The target is the probable endolytic peptidoglycan transglycosylase RlpA from Algoriphagus.

Target sequence: MLDSRVFYRLIFVFFFWMMGVAAHAQVDSLLIQEGTASYYGKKFQGRRTSSGEIFHLDSMTAAHKNLPFGTWVRVTNRKNDLSVLVRINDRLPSYSKRDIDISWAAAGEIDMIRDGLAKVRIEAANLDELDSLIGYFEGRGKSGLRLRPYERSLHLPSRKLDLALKKIKPEFNSDF

Starting minibinder sequence: QRFRFFDNIFLQMLQLMSRFFGLSSDDKDEIAMAYTRFRRRGGKSPLSFFLFFFRLFVYVVKKKLA

Predicted structure:
């Protein structure tokens, strides 16, 4: 049974946390692209993705041509307006006719399994990463923002670069 | 359309919890599935979303502090 002091701490932490989160949630989602989605077949279970993670059919993950690994996006099936949140952990080749491949579980959540392919809307959903996404793609465009390829994949981020970004991040972030 | 606001809140919570409590990729994906299903089933009022987020927060705290 929870001690009353622990319970009061949880309430205070939750309310302060929610106040901070709600302040950030005033920023609308950023449209990345509209395109075609497919999903991984069951045979991919247990294979290593381009990010080095192991693919799981039940994970909320996706493959994309350009987005940095770890990016969260909202994929909306335009046929039925159902949407799902997925994390990018794999890569599609630039020549692919598909713009995103989502996990089998994610495809089930937006009712696209039977169809095989879906016309989708892909939106940035992780606003903590919004500044990074804008800087990564040069922040050009308006509605229908077109993101450019990210040449430095997330194979392994440099510690030196990470420290440099922390030192100068306020200067870069002030432009948002 | 209205889910974009709460999706944003959810993901900010998820990322903060992940940094603070050290959630694995499996933990994050499981939690994202739970949110997606909550959102799809119903509970469309702002109060229901905040109650879900509170339950989620308590769940993570108990899981990582147990």
């Amino acid at each position: 049974m929870l001690d009353s002091r622990v319970f009061y701490r949880l309430i205070f932490v939750f309310f302060f946390w929610m106040m901070g989160v709600a302040a950030h949630a005033q920023v609308d989602s950023l449209l990345i692209q509209e395109g075609t989605a497919s999903y991984y077949g069951k045979k991919f279970q247990g294979r290593r993705t381009s990010s080095g993670e192991i693919f799981h059919l039940d994970s909320m993950t996706a493959a994309h041509k350009n987005l940095p690994f770890g990016t969260w996006v909202r994929v909306t099936n335009r046929k039925n307006d159902l949407s799902v949140l997925v994390r990018i952990n794999d890569r599609l080749p630039s020549y692919s006719k598909r713009d995103i491949d989502i996990s089998w579980a994610a495809a089930g959540e937006i009712d696209m399994i039977r169809d095989g392919l879906a016309k989708v809307r892909i939106e940035a959903a992780n606003l903590d990463e919004l500044d990074s996404l804008i800087g990564y793609f040069e922040g050009r465009g308006k509605s229908g923002l077109r993101l450019r390829p990210y040449e430095r994949s997330l194979h392994l981020p440099s510690r030196k670069l990470d420290l440099a970004l922390k030192k100068i991040k306020p200067e870069f972030n002030s432009d948002f | 359309q209205r889910f974009r606001f709460f999706d944003n809140i959810f993901l900010q919570m998820l990322q903060l919890m992940s940094r603070f409590f050290g959630l694995s990729s499996d933990d994050k994906d499981e939690i994202a599935m739970a949110y997606t299903r909550f959102r799809r089933r119903g509970g469309k009022s702002p109060l229901s979303f905040f109650l879900f987020f509170f339950r989620l927060f308590v769940y993570v705290v108990k899981k990582k502090l147990a």

All structures and binding effects described here are predicted by computation, not measured.

## Candidate 1: positions 4 and 9

Does binding get worse or better with the binder mutations R4->Q and I9->S? Far worse, according to the prediction. In the binder's first helix, R4 forms a salt bridge with target E123, despite lying near the target's positive R74 and R121, while I9 rests against target V21. The mutations remove a charge and a hydrophobic contact, and no reliable binding pose emerges. Either loss could be responsible. The starting design stays.

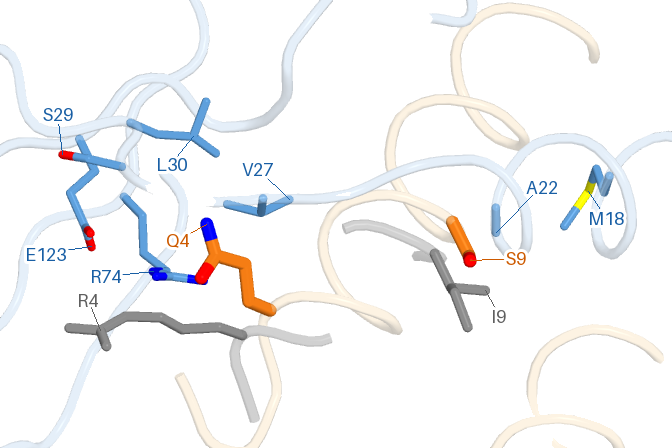
R4->Q and I9->S, with old side chains in gray, new ones in orange, and target residues including M18, A22, R74 and E123 in blue. Here and below, any dashes link polar atoms that lie close in one sampled model; the text counts only contacts that most of the models share.

## Candidate 2: position 40

If R40->E is made, would you call the result a stronger or weaker binder? It is predicted to be much weaker. R40, in the binder's second helix, forms salt bridges with target E109 and D111 and a hydrogen bond to the E109 backbone. Glutamate puts a negative charge beside this acidic pair, and repulsion probably explains why the binder can no longer be placed with confidence. R40 is kept.

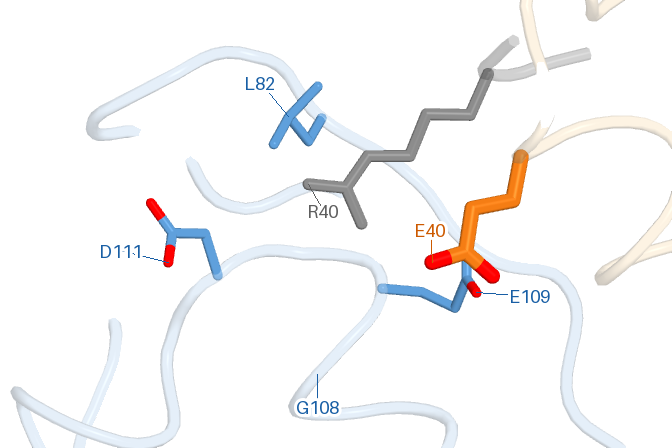
R40->E beside target L82, G108, E109 and D111.

## Candidate 3: positions 7 and 54

Is binding preserved, improved or reduced following D7->Q and F54->D? Predicted binding is greatly reduced. D7, in the binder's first helix, lies against target L85 and forms a salt bridge with target R74. F54, in the third helix, touches target F14. Glutamine cannot supply the charge, and aspartate is a poor partner for an aromatic ring, so both mutations may contribute to the lack of a convincing pose. Neither is kept.

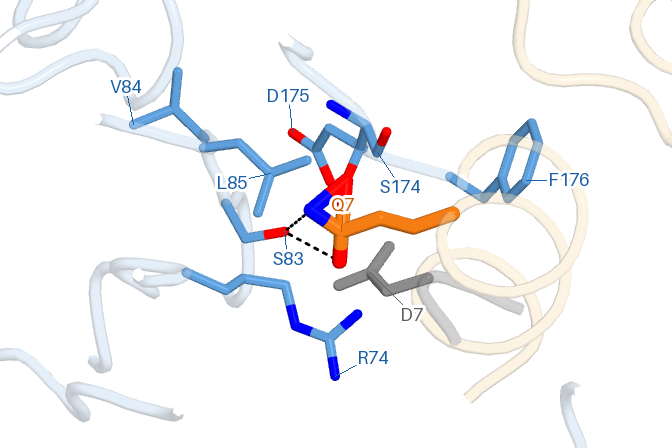
D7->Q with target residues including R74, S83, V84 and L85.

## Candidate 4: position 53

Is the F53->N variant going to bind the target worse? No, it is expected to bind better. F53, in the binder's third helix, contacts target F14, and the smaller asparagine touches both F14 and target M18. Elsewhere, binder I9 gains contacts with target M18 and A22, and binder M13 with target F14, although binder R37 loses its salt bridge to target E109. Removing the bulky ring may let the binder settle more closely against this hydrophobic target helix. This becomes the best design so far.

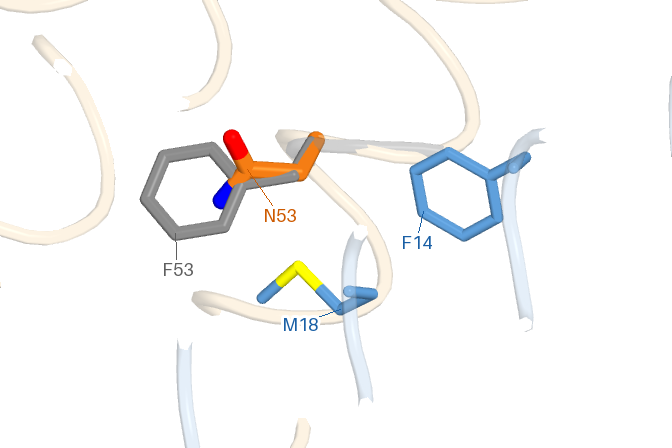
F53->N next to target F14 and M18.

## Candidate 5: position 11

Could L11->K boost the binder's affinity for the target? No, predicted affinity falls sharply. L11, in the binder's first helix, sits among target W72, L85, A125 and N126. Lysine brings a charge into a largely nonpolar patch where none of these residues can balance it, a plausible reason why the model finds no dependable pose. The design carrying only F53->N stays ahead.

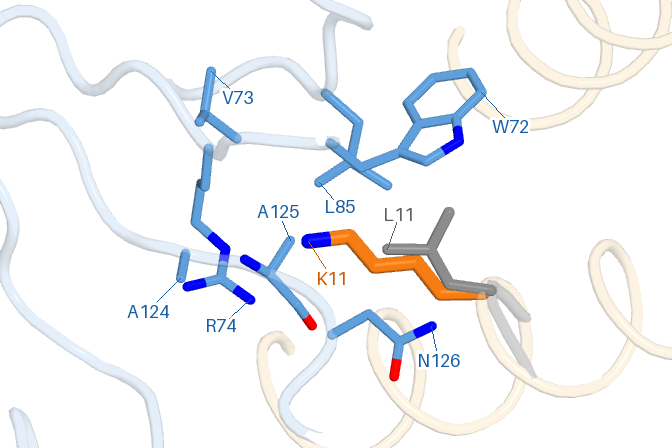
L11->K laid onto the earlier design's pose, near target W72, R74, L85, A125 and N126.

## Candidate 6: positions 9 and 50

Does binding get worse or better with I9->F and F50->V? Much worse, the model predicts. Binder I9, in the first helix, fits against target M18, V21, A22 and A25, while binder F50, in the third, covers target F14, F15 and M18. Both positions stay hydrophobic, yet the binder's placement becomes uncertain. The larger residue at 9 may crowd the target helix, or the smaller one at 50 may leave a gap. Both mutations are dropped.

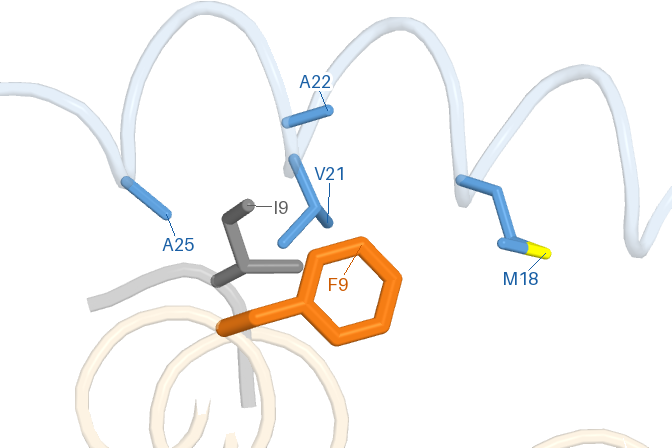
I9->F among target M18, V21, A22 and A25.

## Candidate 7: position 28

Would K28->R give a stronger or weaker binder? A far weaker one, by prediction. K28, in the binder's second helix, only grazes target W72, and arginine makes no consistent contact with the target. The hydrogen bond from binder S25 to target E53 also disappears. These contacts do not readily explain so large a drop from a swap that keeps the charge. K28 stays.

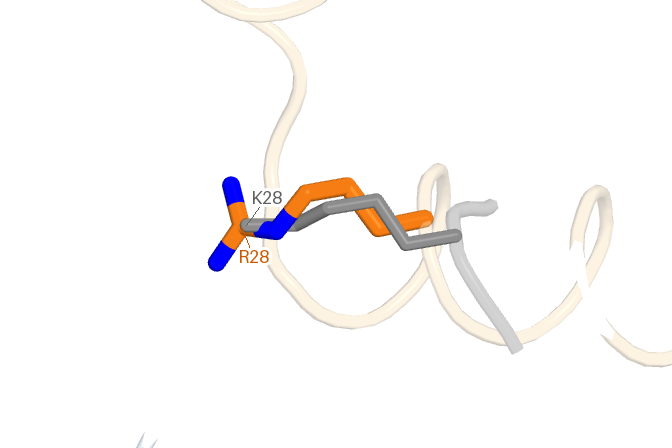
K28->R, with no target residue near enough to be drawn.

## Candidate 8: position 35

Is binding preserved, improved or reduced after Y35->D? Computed binding is heavily reduced. Y35, in the binder's second helix, leans on target L85. Aspartate is short and charged, and probably cannot cover that leucine as the aromatic ring does. No well-defined complex results, so tyrosine is retained.

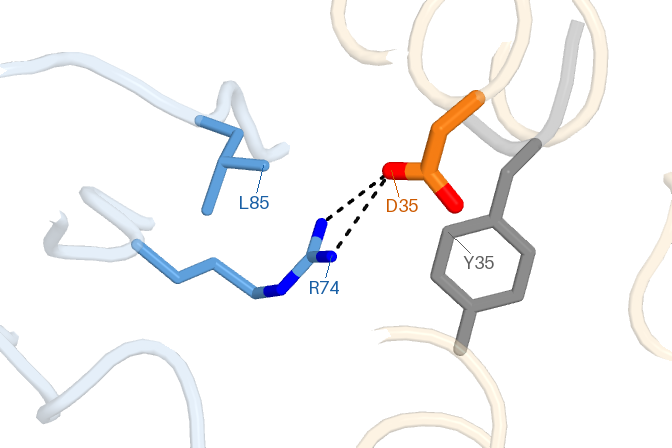
Y35->D near target R74 and L85.

## Candidate 9: position 32

Is the A32->L variant going to bind worse? Yes, far worse in the prediction. A32, in the binder's second helix, tucks against target M60 and W72. Leucine keeps only the W72 contact, and the binder shifts. Binder N8 gains a hydrogen bond to target R74, but binder R4, F5 and S25 lose their links to target E123, V27 and E53, respectively. The space seems too tight for leucine, and alanine stays.

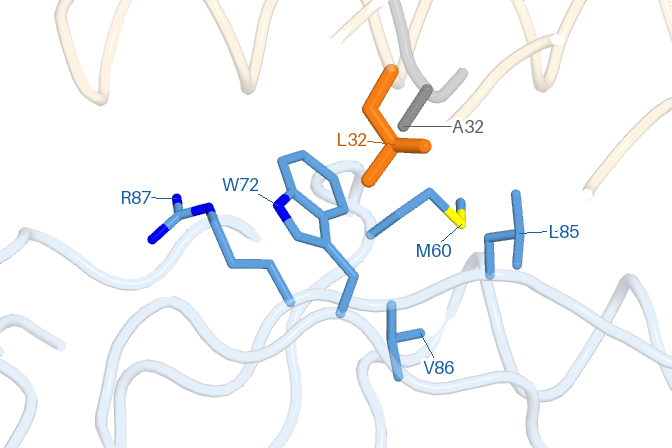
A32->L with target M60, W72, L85, V86 and R87.

## Candidate 10: positions 12 and 36

Could Q12->R together with T36->H boost affinity? Yes, the pair is predicted to strengthen binding. In the binder's first helix, Q12 touches target V21 and D128; arginine keeps the V21 contact and forms a salt bridge with D128. In the second helix, T36 touches only target E109, whereas histidine also reaches target M60, V84 and L85 and hydrogen-bonds to the L85 backbone. Binder N8 gains a hydrogen bond to target R74 as well.

The charge pairing and the fuller packing may both help, but their shares cannot be separated. Both mutations join F53->N in the best design so far.

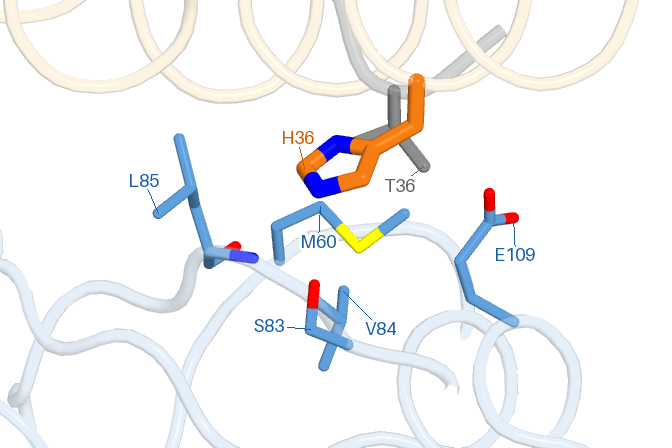
T36->H among target M60, S83, V84, L85 and E109.

## Candidate 11: positions 5 and 7

Does binding get worse or better with F5->M and D7->S? It is computed to get far worse. In the binder's first helix, F5 rests on target A25, while D7 pairs with target R74 and touches target L85. The variant has no trustworthy pose and is set aside. As in candidate 3, losing the D7 salt bridge is a possible cause, but both candidates carry a second mutation that could be to blame.

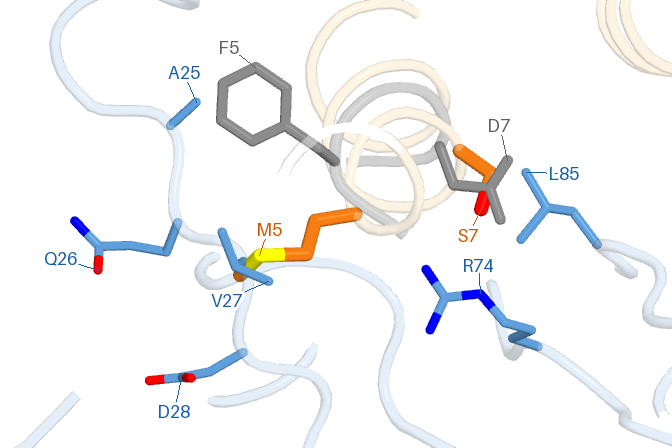
F5->M and D7->S laid onto the earlier design's pose, with target residues including A25, V27, R74 and L85.

## Candidate 12: positions 32 and 36

With A32->V and H36->Q, would you call the binder stronger or weaker? Much weaker, as modelled. In the binder's second helix, valine keeps alanine's contacts with target M60 and W72. Glutamine, however, only brushes target M60, V84, L85 and E109, and lacks histidine's backbone hydrogen bond. The first helix also changes its contacts: binder Q15 and R19 gain links to target D128, binder M13 trades target M18 for V21, and binder I9 loses both.

The looser fit at 36 is a likely cause, though added bulk at 32 may matter too. A32 and H36 remain.

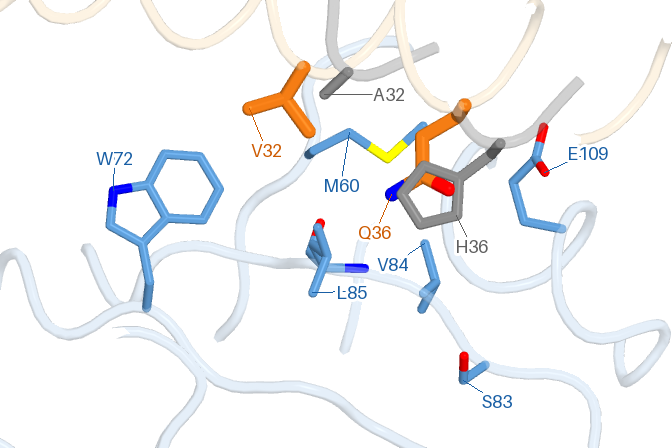
H36->Q and A32->V with target M60, W72, S83, V84, L85 and E109.

## Candidate 13: position 11

Is binding preserved, improved or reduced following L11->A? It is predicted to be severely reduced. Binder L11, in the first helix, contacts target W72, L85 and A125. Alanine is nonpolar but probably too short to fill that space, and no clear pose is found. Together with the lysine result, this suggests that the site needs both bulk and hydrophobicity. Leucine is kept.

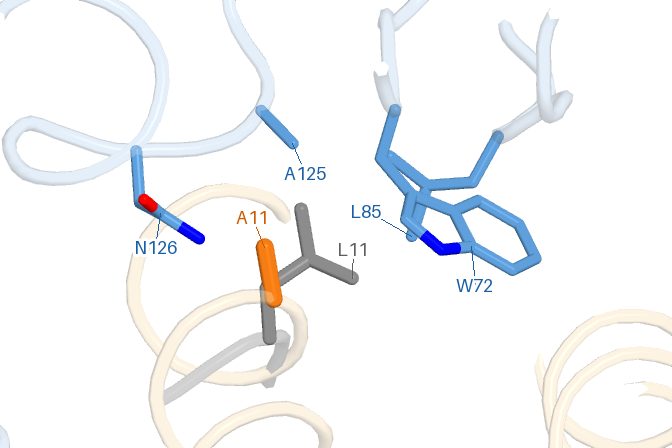
L11->A facing target W72, L85, A125 and N126.

## Candidate 14: position 29

Will the D29->E variant bind the target worse? Yes, it is expected to bind far worse. D29, in the binder's second helix, hydrogen-bonds to target S59 and forms a salt bridge with target R87. Glutamate keeps the bridge and touches target S59, M60 and T61, but its hydrogen bond moves to the M60 backbone. Farther away, binder M13 and F54 gain contacts, while binder R4 loses its hydrogen bond to target S29 and binder I9 loses target M18 and V21. The extra length may nudge the rest of the interface out of place. D29 stays.

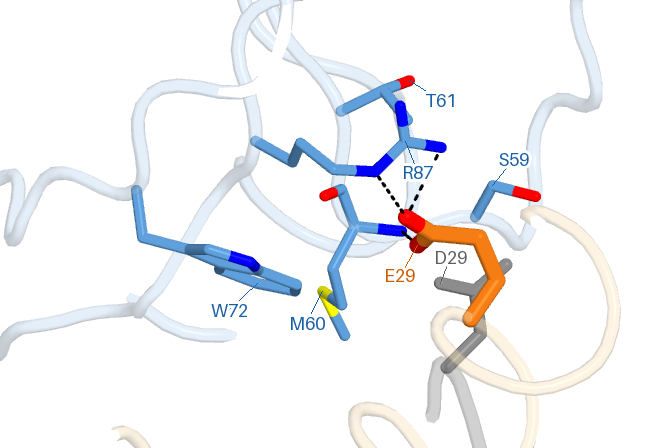
D29->E beside target S59, M60, T61, W72 and R87.

## Candidate 15: positions 12 and 40

Could R12->K with R40->E raise affinity? No, modelled affinity drops steeply. Binder R12, in the first helix, touches target V21 and pairs with target D128, while binder R40, in the second, pairs with target E109. The variant cannot be positioned reliably and is dropped. R40->E alone does similar damage in candidate 2, so the charge reversal may be enough to explain this result, leaving the effect of lysine at 12 unknown.

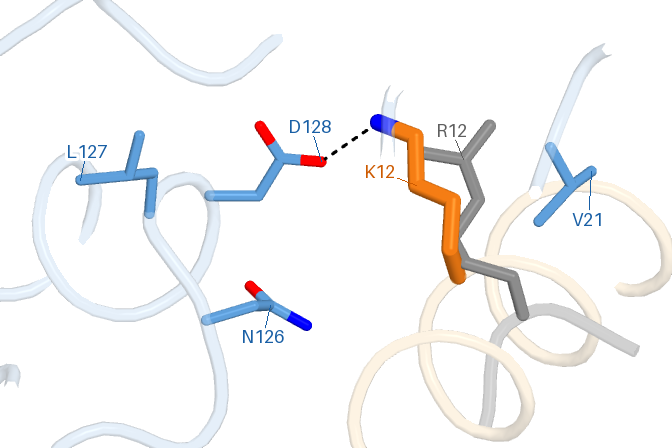
R12->K near target V21, N126, L127 and D128.

## Candidate 16: position 33

Does binding get worse or better with M33->F? Worse, the prediction says. M33, in the binder's second helix, lies against target D58, M60 and A105, and phenylalanine keeps only the latter two. Binder N8 also loses its hydrogen bond to target R74, and binder L11 its contact with target A125. A rigid ring may follow this surface less well than flexible methionine, which is retained.

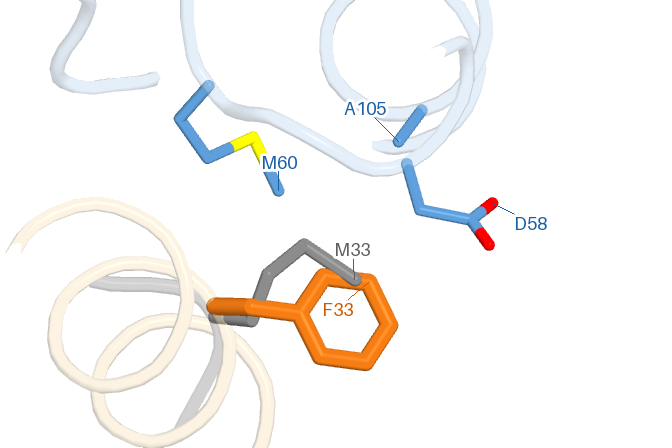
M33->F with target D58, M60 and A105.

## Candidate 17: position 8

If N8->D is made, is the result a stronger or weaker binder? It is predicted to be stronger. N8, in the binder's first helix, hydrogen-bonds to target R74 and to the backbone of target Q26. Aspartate keeps the Q26 bond, replaces the R74 bond with one to target N126, and settles against target A25 and N126. Binder R4 loses its hydrogen bond to target S29. No new salt bridge appears, so the gain may come from a closer fit to these target loops. The mutation is kept.

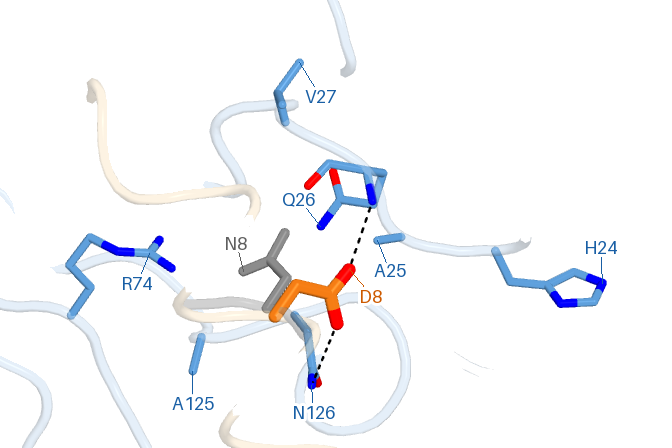
N8->D among target residues including A25, Q26, R74 and N126.

## The resulting design

The best design overall carries N8->D, Q12->R, T36->H and F53->N. It is predicted to bind far better than the starting design, and its interface is modelled with confidence.

Final sequence: QRFRFFDDIFLRMLQLMSRFFGLSSDDKDEIAMAYHRFRRRGGKSPLSFFLFNFRLFVYVVKKKLA

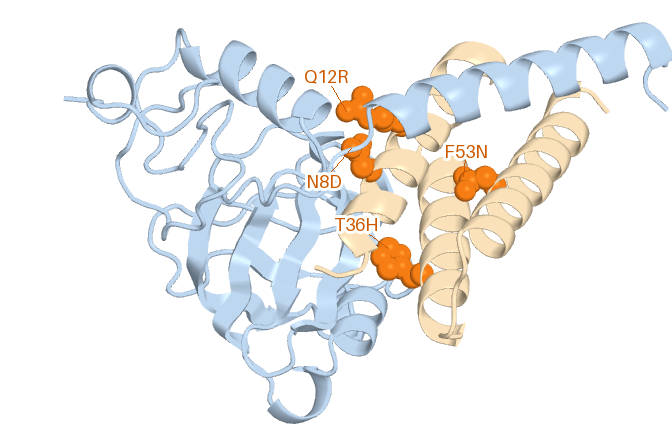
The whole final complex, with the target in pale blue, the binder in pale orange, and side chains that differ from the start as orange spheres.

## What this target wants from a binder

The predictions favor hydrophobic cover on two target surfaces. Binder I9, M13, F50, F54 and F57 meet the target helix bearing F14, W17 and M18, although at binder position 53 asparagine does better than phenylalanine. Around target M60, W72 and L85, the favored binder residues are a bulky nonpolar leucine at 11, a small alanine at 32, a flexible methionine at 33 and an aromatic tyrosine at 35.

Around that packing, the predictions favor matched polar partners: binder D7 with target R74, the short binder D29 with target S59 and R87, binder R40 with target E109, and binder D8 with target Q26 and N126. Binder R12 and H36 are favored as a pair, reaching target D128 and the target L85 backbone, respectively.

They argue against lysine or alanine at binder position 11, an acidic side chain at 35 or 40, and added bulk at 32 or 33. Even conservative swaps call for caution, since K28->R and D29->E both keep their charge yet greatly weaken predicted binding.